# Exploring an antibody's grip on an MmcQ/YjbR family protein

The target is an MmcQ/YjbR family DNA-binding protein from Bacteroidales.

Target sequence: MDLMDCRDYILSLPEVEESQSFDDEVVVYKIGGKWFAVVIFSRGGYLAVKCNPDRAIILRDRYSAITPAWHFNKRHWNDLLVAQLPDEVVKREIRHSYFCVVKKGVVPKSRRCELLVLASEAGIVDDAELFY

Starting antibody Fv, numbered sequentially along each chain: VH: EVQLVESGGGLVKPGGSLRLSCAASGFDSRLHRMHWVRQAPGKGLEWVSSIKVLLGIKYYADSVKGRFTISRDNSGNSLFLQMNSLRVEDTAVYYCARSVSMRVGGRKSLVIDNWGQGTLVTVSS VL: QSVLTQTPSASGTPGQRVTISCSGSRSNFGRLDIYWFQQFPGAAPQLLIYRNDERLSGVPARFSGSKSDTSASLAISGLRSEDEAHYYCAAFDRSRNAEVFGGGTKVTVL

Backbone model:
Amino acid sequence: MDLMDCRDYILSLPEVEESQSFDDEVVVYKIGGKWFAVVIFSRGGYLAVKCNPDRAIILRDRYSAITPAWHFNKRHWNDLLVAQLPDEVVKREIRHSYFCVVKKGVVPKSRRCELLVLASEAGIVDDAELFY
Amino acid sequence: EVQLVESGGGLVKPGGSLRLSCAASGFDSRLHRMHWVRQAPGKGLEWVSSIKVLLGIKYYADSVKGRFTISRDNSGNSLFLQMNSLRVEDTAVYYCARSVSMRVGGRKSLVIDNWGQGTLVTVSS
Amino acid sequence: QSVLTQTPSASGTPGQRVTISCSGSRSNFGRLDIYWFQQFPGAAPQLLIYRNDERLSGVPARFSGSKSDTSASLAISGLRSEDEAHYYCAAFDRSRNAEVFGGGTKVTVL
Repeated sequence: MDLMDCRDYILSLPEVEESQSFDDEVVVYKIGGKWFAVVIFSRGGYLAVKCNPDRAIILRDRYSAITPAWHFNKRHWNDLLVAQLPDEVVKREIRHSYFCVVKKGVVPKSRRCELLVLASEAGIVDDAELFY
Repeated sequence: EVQLVESGGGLVKPGGSLRLSCAASGFDSRLHRMHWVRQAPGKGLEWVSSIKVLLGIKYYADSVKGRFTISRDNSGNSLFLQMNSLRVEDTAVYYCARSVSMRVGGRKSLVIDNWGQGTLVTVSS
Repeated sequence: QSVLTQTPSASGTPGQRVTISCSGSRSNFGRLDIYWFQQFPGAAPQLLIYRNDERLSGVPARFSGSKSDTSASLAISGLRSEDEAHYYCAAFDRSRNAEVFGGGTKVTVL
């Protein structure tokens, strides 16, 4: 996948909002007002995504194309070099980030439940048990 | 509503230090180039410093380089200006300001669109 | 360093047209997008005009901007007593990653 393919997939998820910085240097993807995916074009082909901390460590060990995020909390965020990863890995980590933010960041609880129902109706699942 | 609120101004002796704060609300400052601009009493506007907040890329006017440091709140929506080795000529109202990209006919221009009300810094013996 | 130069003052009677000029280095000025601020005594600057001639929403139509390769102008038609303020031209100089301001023009309503 390239970054445009990632954008199309991200925007296919329910209720995603896209925002850009001035000069179009940064593109941010939000759910419920919270950031879950970020492109910084000066990074050169990276997508920053939120990740469970234990999962993040395993992924960085398994894939050289997954590194601690340069501009975000390195415990909770990964940088994905998307062109050097299998497409399904990139899509899975996008979904995982979306659900991390929805389950823990979005308030009130009714909005969280509403988003989870919309995701289920769209056939979108969190592969959080990948490493068990 | 976009708001910028400066604080930390006051009276200080030459050679002293002050730290200014800018609390931003109504927008996410991480997506903006933010500025400090000063105005000496009876004088014009002078750009002091800017930051691309998310990226942490910082710019300074030659008159303050090495003495002033712009920074951001790692977890909040605030901007700071650390002012060291203050001189009498640093006496001014200090404004926090936001830039946006405005599109007309598909072309973008960078514009300061919002200012705080300023905080006064007086450097005097 | 790009320096914008303004005449320091302008005046007119109510109903007249007042024009404020702004210029810079010939080699750089043509590439700049000029914007204009109004500043009342004791207040922060407020944006009036951006990208040379675009009025911000809510700015009266009597304010207009223009730009050539060598200069920019702010015109106030139908001058009113509430227009008495300082006016600054400004630009973002991409080559220096710096905001630049003109020295300001005080408009006096006689």

Every structure and every shift in binding described here is a computed prediction, not a measurement.

## Heavy-chain D28S and L54D

Together, heavy-chain D28S and L54D bring a large predicted loss. In the starting antibody, which is the working design for now, heavy-chain L54 in CDR-H2 rests against the target's V26, W35 and F72, while D28 in CDR-H1 only grazes that tryptophan. The new design cannot be placed reliably on the target. A charge among hydrophobic side chains is a plausible cause, but the two changes cannot be judged separately.

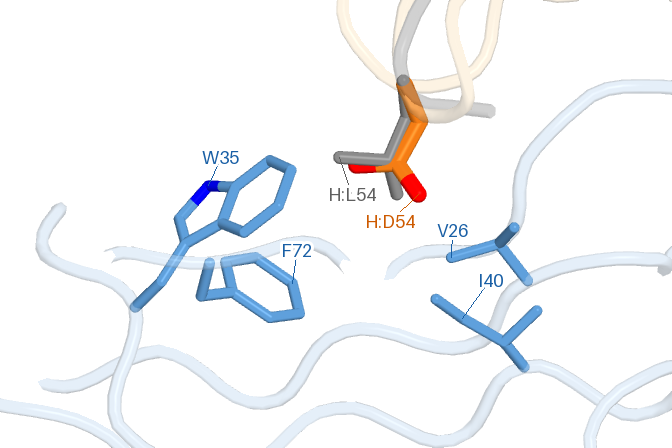
Heavy-chain L54D is overlaid on the earlier pose, with the old side chain in gray, the new one in orange and target V26, W35, I40 and F72 in blue. Only one of the repeated predictions is pictured each time, with dashes for its possible hydrogen bonds; the discussion ignores those that don't recur across predictions.

## Heavy-chain D28E

Predicted affinity decreases with heavy-chain D28E. Glutamate keeps the negative charge and adds one carbon beside the target's W35. With so faint an original contact and no dependable model of the new complex, the contacts do not explain the loss.

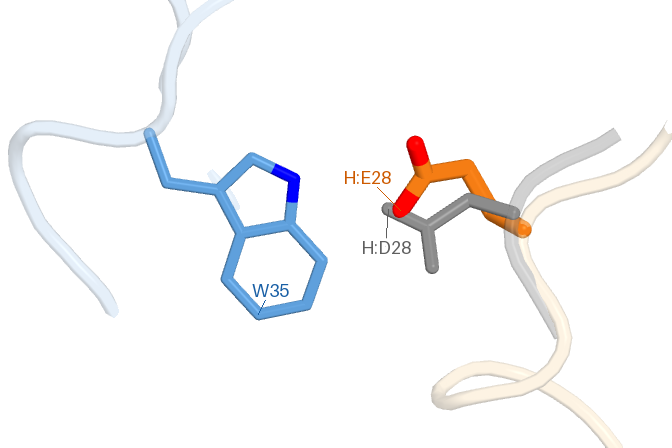
Heavy-chain D28E appears beside target W35.

## Heavy-chain L55W

Heavy-chain L55W is expected to hurt badly. The original leucine, in CDR-H2, lies against the target's V26 and I40, whereas the tryptophan design has no clear binding position. Both side chains are hydrophobic, so the trouble may be the size and shape of the rigid double ring.

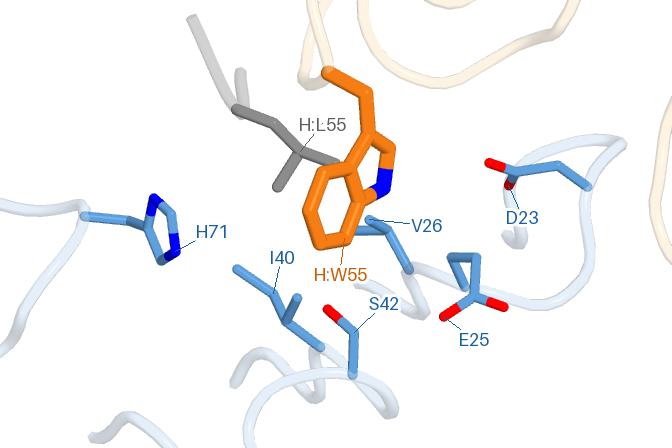
Heavy-chain L55W is shown among target residues including V26, I40 and H71.

## Heavy-chain L55G and S101D

With heavy-chain L55G and S101D, predicted affinity falls sharply. Glycine removes the side chain that meets target V26 and I40. In CDR-H3, aspartate replaces a serine that brushes the target's D23, potentially bringing like charges together. Either change could be responsible, and the resulting complex is too uncertain to say which.

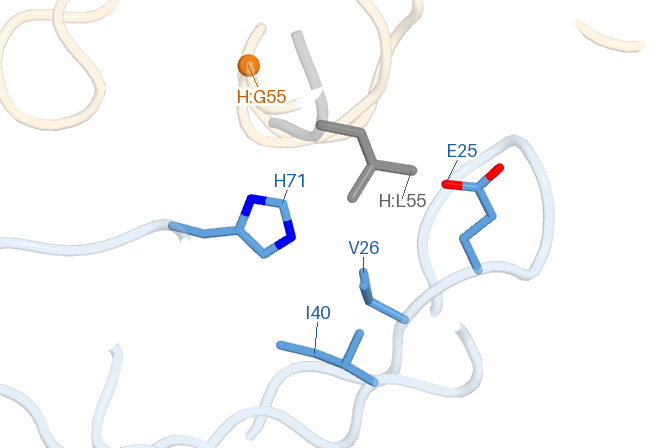
Target E25, V26, I40 and H71 surround heavy-chain L55G.

## Heavy-chain R30G and L55Y

Pairing heavy-chain R30G with L55Y gives a large predicted loss. The first change strips away a CDR-H1 side chain that leans on target W35, and the second puts an aromatic ring where leucine meets target V26 and I40. No trustworthy arrangement emerges. The result fits a preference for leucine at heavy-chain position 55, though losing the arginine may also matter.

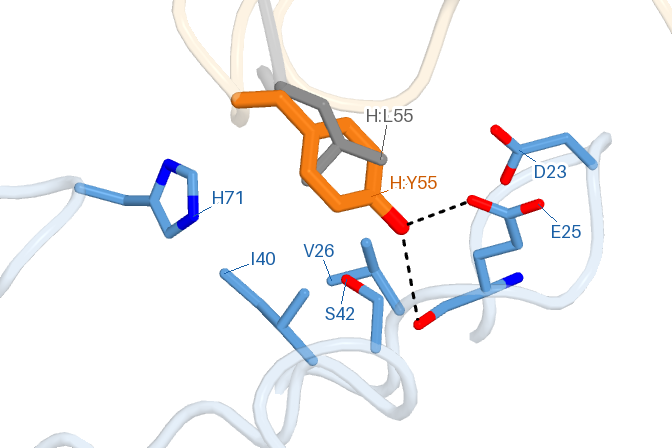
Heavy-chain L55Y is drawn with nearby target residues, including V26, I40 and H71.

## Heavy-chain D28V

Heavy-chain D28V makes predicted affinity fall steeply. Valine replaces the acid at the edge of target W35 with a branched hydrocarbon, and the antibody's placement becomes uncertain. Aspartate's polarity, or its influence on the loop's shape, may matter more than its light contact suggests.

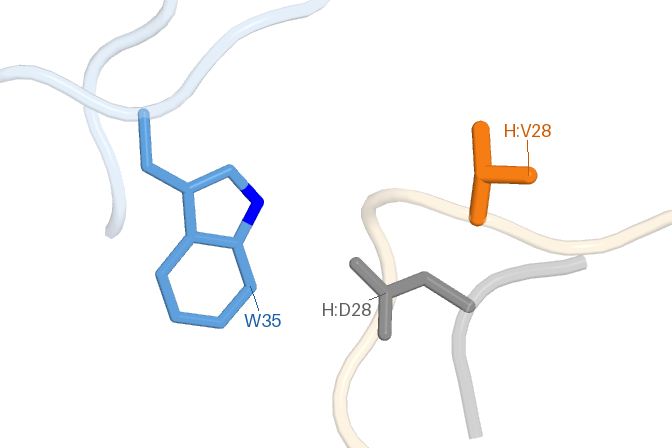
Heavy-chain D28V is laid onto the earlier pose next to target W35.

## Heavy-chain L31R

Heavy-chain L31R is expected to hurt. This CDR-H1 leucine nestles against the target's S21 and W35. Arginine's contacts cannot be assigned with confidence, but a long, charged side chain is probably a poor substitute in a spot that suits a compact nonpolar one.

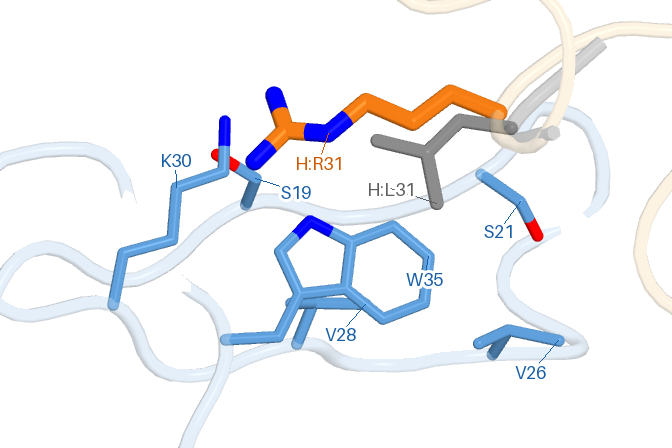
Heavy-chain L31R, overlaid on the earlier pose, appears with target residues including S21, K30 and W35.

## Heavy-chain D28W

A large predicted loss follows heavy-chain D28W. Aromatic rings can stack, but no reliable structure shows the new tryptophan doing so with target W35, which the aspartate only skims. As with valine, the result suggests that this position prefers a polar side chain.

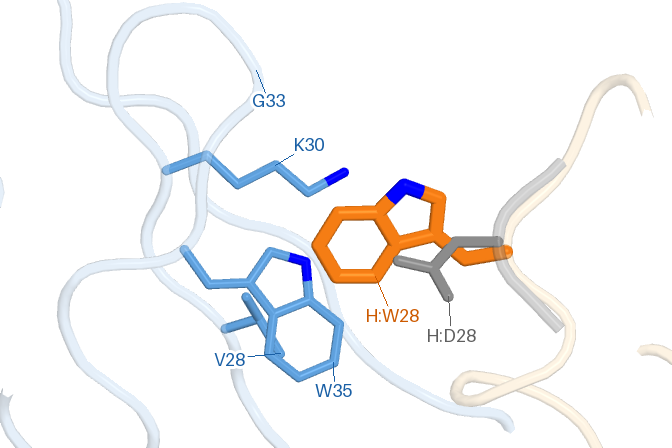
Heavy-chain D28W is superimposed on the earlier pose with target V28, K30, G33 and W35.

## Heavy-chain L54M

Predicted affinity decreases greatly with heavy-chain L54M. Leucine fits against target V26, W35 and F72, while the methionine design settles into no convincing position. Methionine is hydrophobic too, but unbranched and more flexible, so this patch seems to select for shape as well as greasiness.

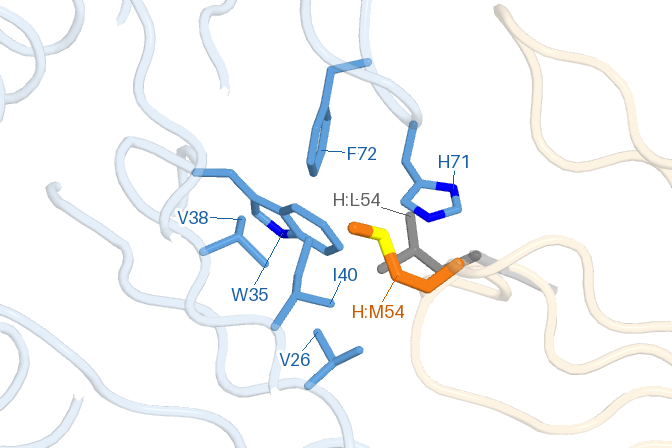
Heavy-chain L54M faces target residues including V26, W35 and F72.

## Heavy-chain D28I

Heavy-chain D28I is expected to hurt substantially. Aspartate's glancing contact with target W35 gives way to a complex too uncertain to interpret. Isoleucine thus joins valine and tryptophan, strengthening the inference that hydrophobic side chains do not suit this part of CDR-H1.

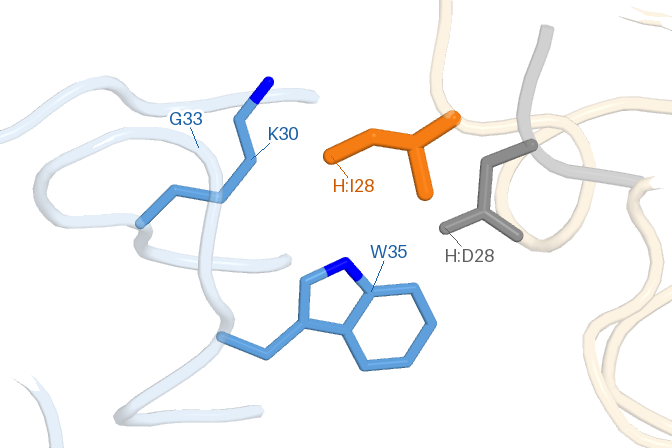
Heavy-chain D28I is shown with target K30, G33 and W35.

## Heavy-chain L54I and K108R

Combining heavy-chain L54I and K108R produces a steep predicted loss. Isoleucine moves the branch point of the side chain that meets target V26, W35 and F72. Arginine keeps the charge of the CDR-H3 lysine that forms a salt bridge with target D24, but has a broader tip. Both changes are chemically conservative, yet the design lacks a dependable bound structure, and neither can be blamed alone.

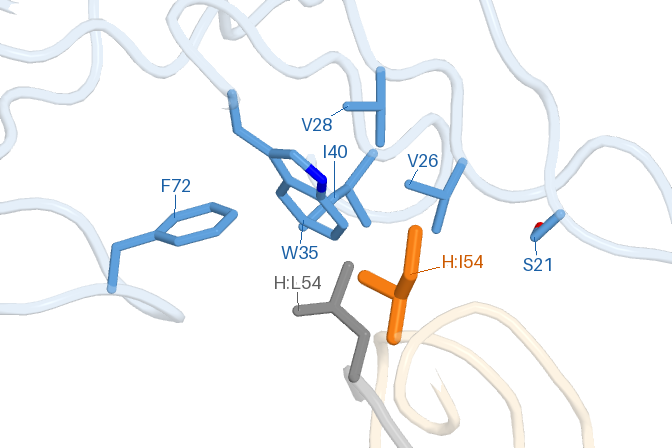
Heavy-chain L54I is placed on the earlier pose among target residues including V26, W35 and F72.

## Heavy-chain R33Q

Predicted affinity rises with heavy-chain R33Q. At this CDR-H1 position, glutamine rests on the target's F22 just as arginine does, and the differences appear elsewhere. Heavy-chain L31 gains a backbone-to-backbone hydrogen bond with target F22, and heavy-chain L55 picks up contact with target H71. The target's D23 also switches salt-bridge partners, from light-chain R94 to heavy-chain K52.

A smaller, neutral side chain may let the target loop carrying F22 and D23 settle more comfortably against the heavy chain. R33Q enters the working design.

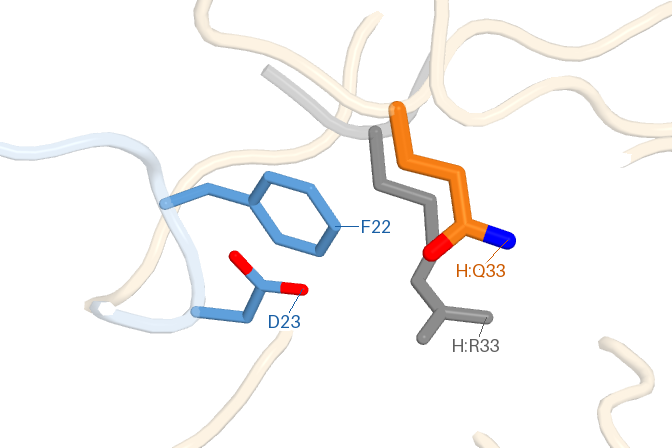
Heavy-chain R33Q sits beside target F22 and D23.

## Heavy-chain S101G

Heavy-chain S101G delivers a predicted gain. In the working design, the serine now presses against target F22, whereas glycine hardly reaches it. Meanwhile, heavy-chain K108 gains a hydrogen bond to the backbone of that phenylalanine. Removing a side chain probably makes room for the target loop to approach CDR-H3, so less contact at one position allows more at another. S101G is carried forward with R33Q.

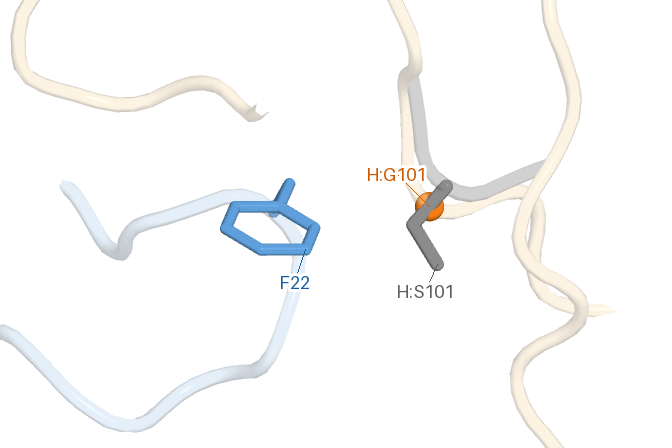
Heavy-chain S101G is drawn next to target F22.

## Heavy-chain D28E, with R33Q and G101 in place

On the updated working design, heavy-chain D28E leaves predicted affinity about level. Aspartate by now forms a hydrogen bond with target W35. Glutamate keeps that bond and adds a salt bridge to target K30, perhaps offset by the cost of shedding water and ordering a longer side chain.

The same change gives a predicted loss in the starting antibody, so its effect depends on the surrounding sequence. The working design keeps its aspartate.

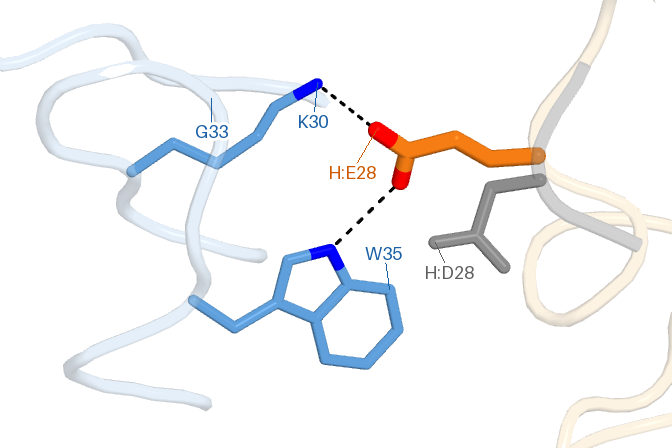
Heavy-chain D28E appears with target K30, G33 and W35.

## Heavy-chain D28E and L110I

When heavy-chain D28E comes with L110I, predicted affinity increases. Glutamate again bonds with target W35 and K30, while in CDR-H3 the isoleucine lies against target F22, as the leucine does.

Since D28E alone makes little difference on this background, the comparison points to L110I, although it is untested without the glutamate. Isoleucine's branching may fit the aromatic ring better, but the contacts do not show why. Both changes join the working design.

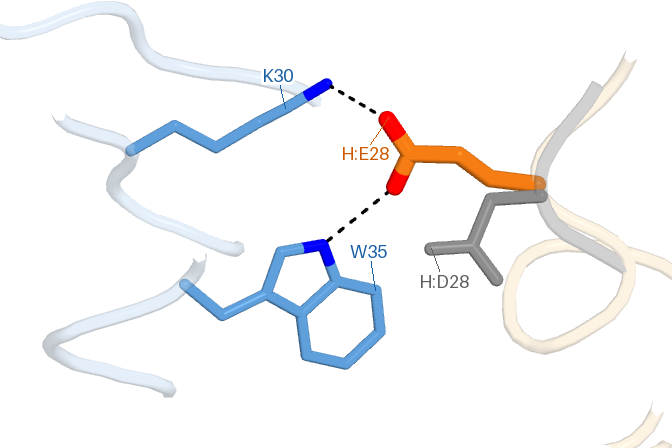
Heavy-chain D28E is shown alongside target K30 and W35.

## Heavy-chain L31F

Heavy-chain L31F causes a large predicted loss. Phenylalanine keeps leucine's contacts with target S21 and W35 and the backbone hydrogen bond to target F22. It also reaches the target's S19, Q20, V28 and K30. Those contacts alone do not explain the result, though the ring may crowd a space better sized for leucine. Touching more of the target does not guarantee a better fit, and the leucine stays.

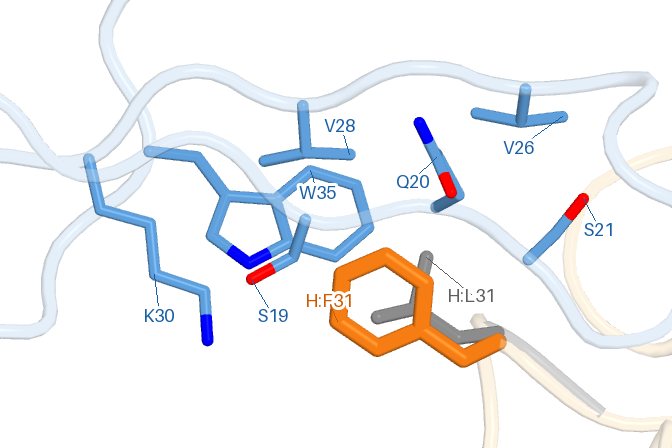
Heavy-chain L31F lies among target residues including S19, S21, V28, K30 and W35.

## Heavy-chain G101L

Predicted affinity falls sharply with heavy-chain G101L. Leucine makes firm contact with target F22, which glycine scarcely meets, but heavy-chain K108 loses its hydrogen bonds to the backbone of target S21 and F22. This mirrors the serine result, suggesting that a side chain here holds the target loop away from the lysine. The working design keeps glycine.

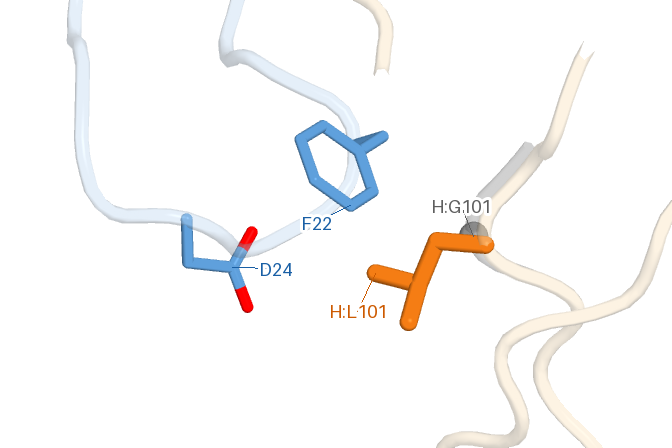
Heavy-chain G101L is drawn with target F22 and D24.

## Heavy-chain D28E, R33Q, S101G and L110I together

The best design overall carries heavy-chain D28E, R33Q, S101G and L110I, with the light chain unchanged. It shows a large predicted gain over the starting antibody, and its interface is modelled with confidence.

Final sequence: VH: EVQLVESGGGLVKPGGSLRLSCAASGFESRLHQMHWVRQAPGKGLEWVSSIKVLLGIKYYADSVKGRFTISRDNSGNSLFLQMNSLRVEDTAVYYCARSVGMRVGGRKSIVIDNWGQGTLVTVSS VL: QSVLTQTPSASGTPGQRVTISCSGSRSNFGRLDIYWFQQFPGAAPQLLIYRNDERLSGVPARFSGSKSDTSASLAISGLRSEDEAHYYCAAFDRSRNAEVFGGGTKVTVL

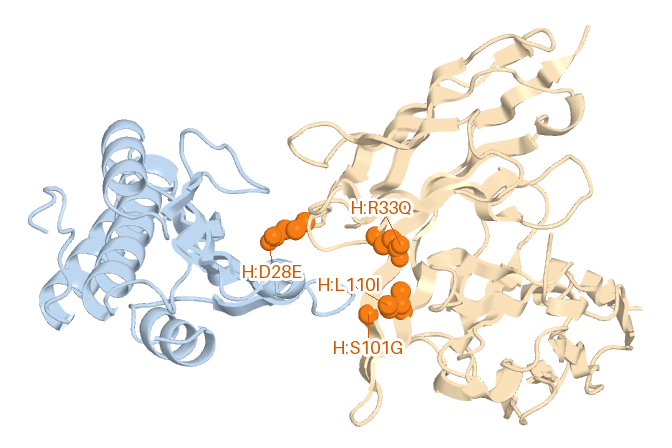
The final complex has the target in pale blue, the antibody in pale orange and the side chains that differ from the start as orange spheres.

## What this target wants from a binder

The predictions favor an interface carried by the heavy chain, with moderately sized hydrophobic side chains on the surface around target W35. Heavy-chain L31 meets target S21 and W35, heavy-chain L54 covers target V26, W35 and F72, and heavy-chain L55 lies against target I40 and H71. Every design that replaces one of these leucines shows a predicted loss. Nearby, heavy-chain R30 rests on target W35, and an acid at heavy-chain position 28 hydrogen-bonds to it, with glutamate also reaching target K30.

Around target F22, the predictions favor room for the ring and access to the backbone. In the heavy chain, that means neutral Q33, glycine at 101 and hydrophobic I110, with L31 and K108 supplying hydrogen bonds to the target's backbone. Positive side chains complement the adjacent acids: heavy-chain K52 pairs with target D23, and heavy-chain R103 and K108 with target D24.

The heavy-chain changes to avoid, on these predictions, are hydrophobic residues at 28, extra bulk at 31, 55 or 101, and even a seemingly mild swap such as methionine at 54.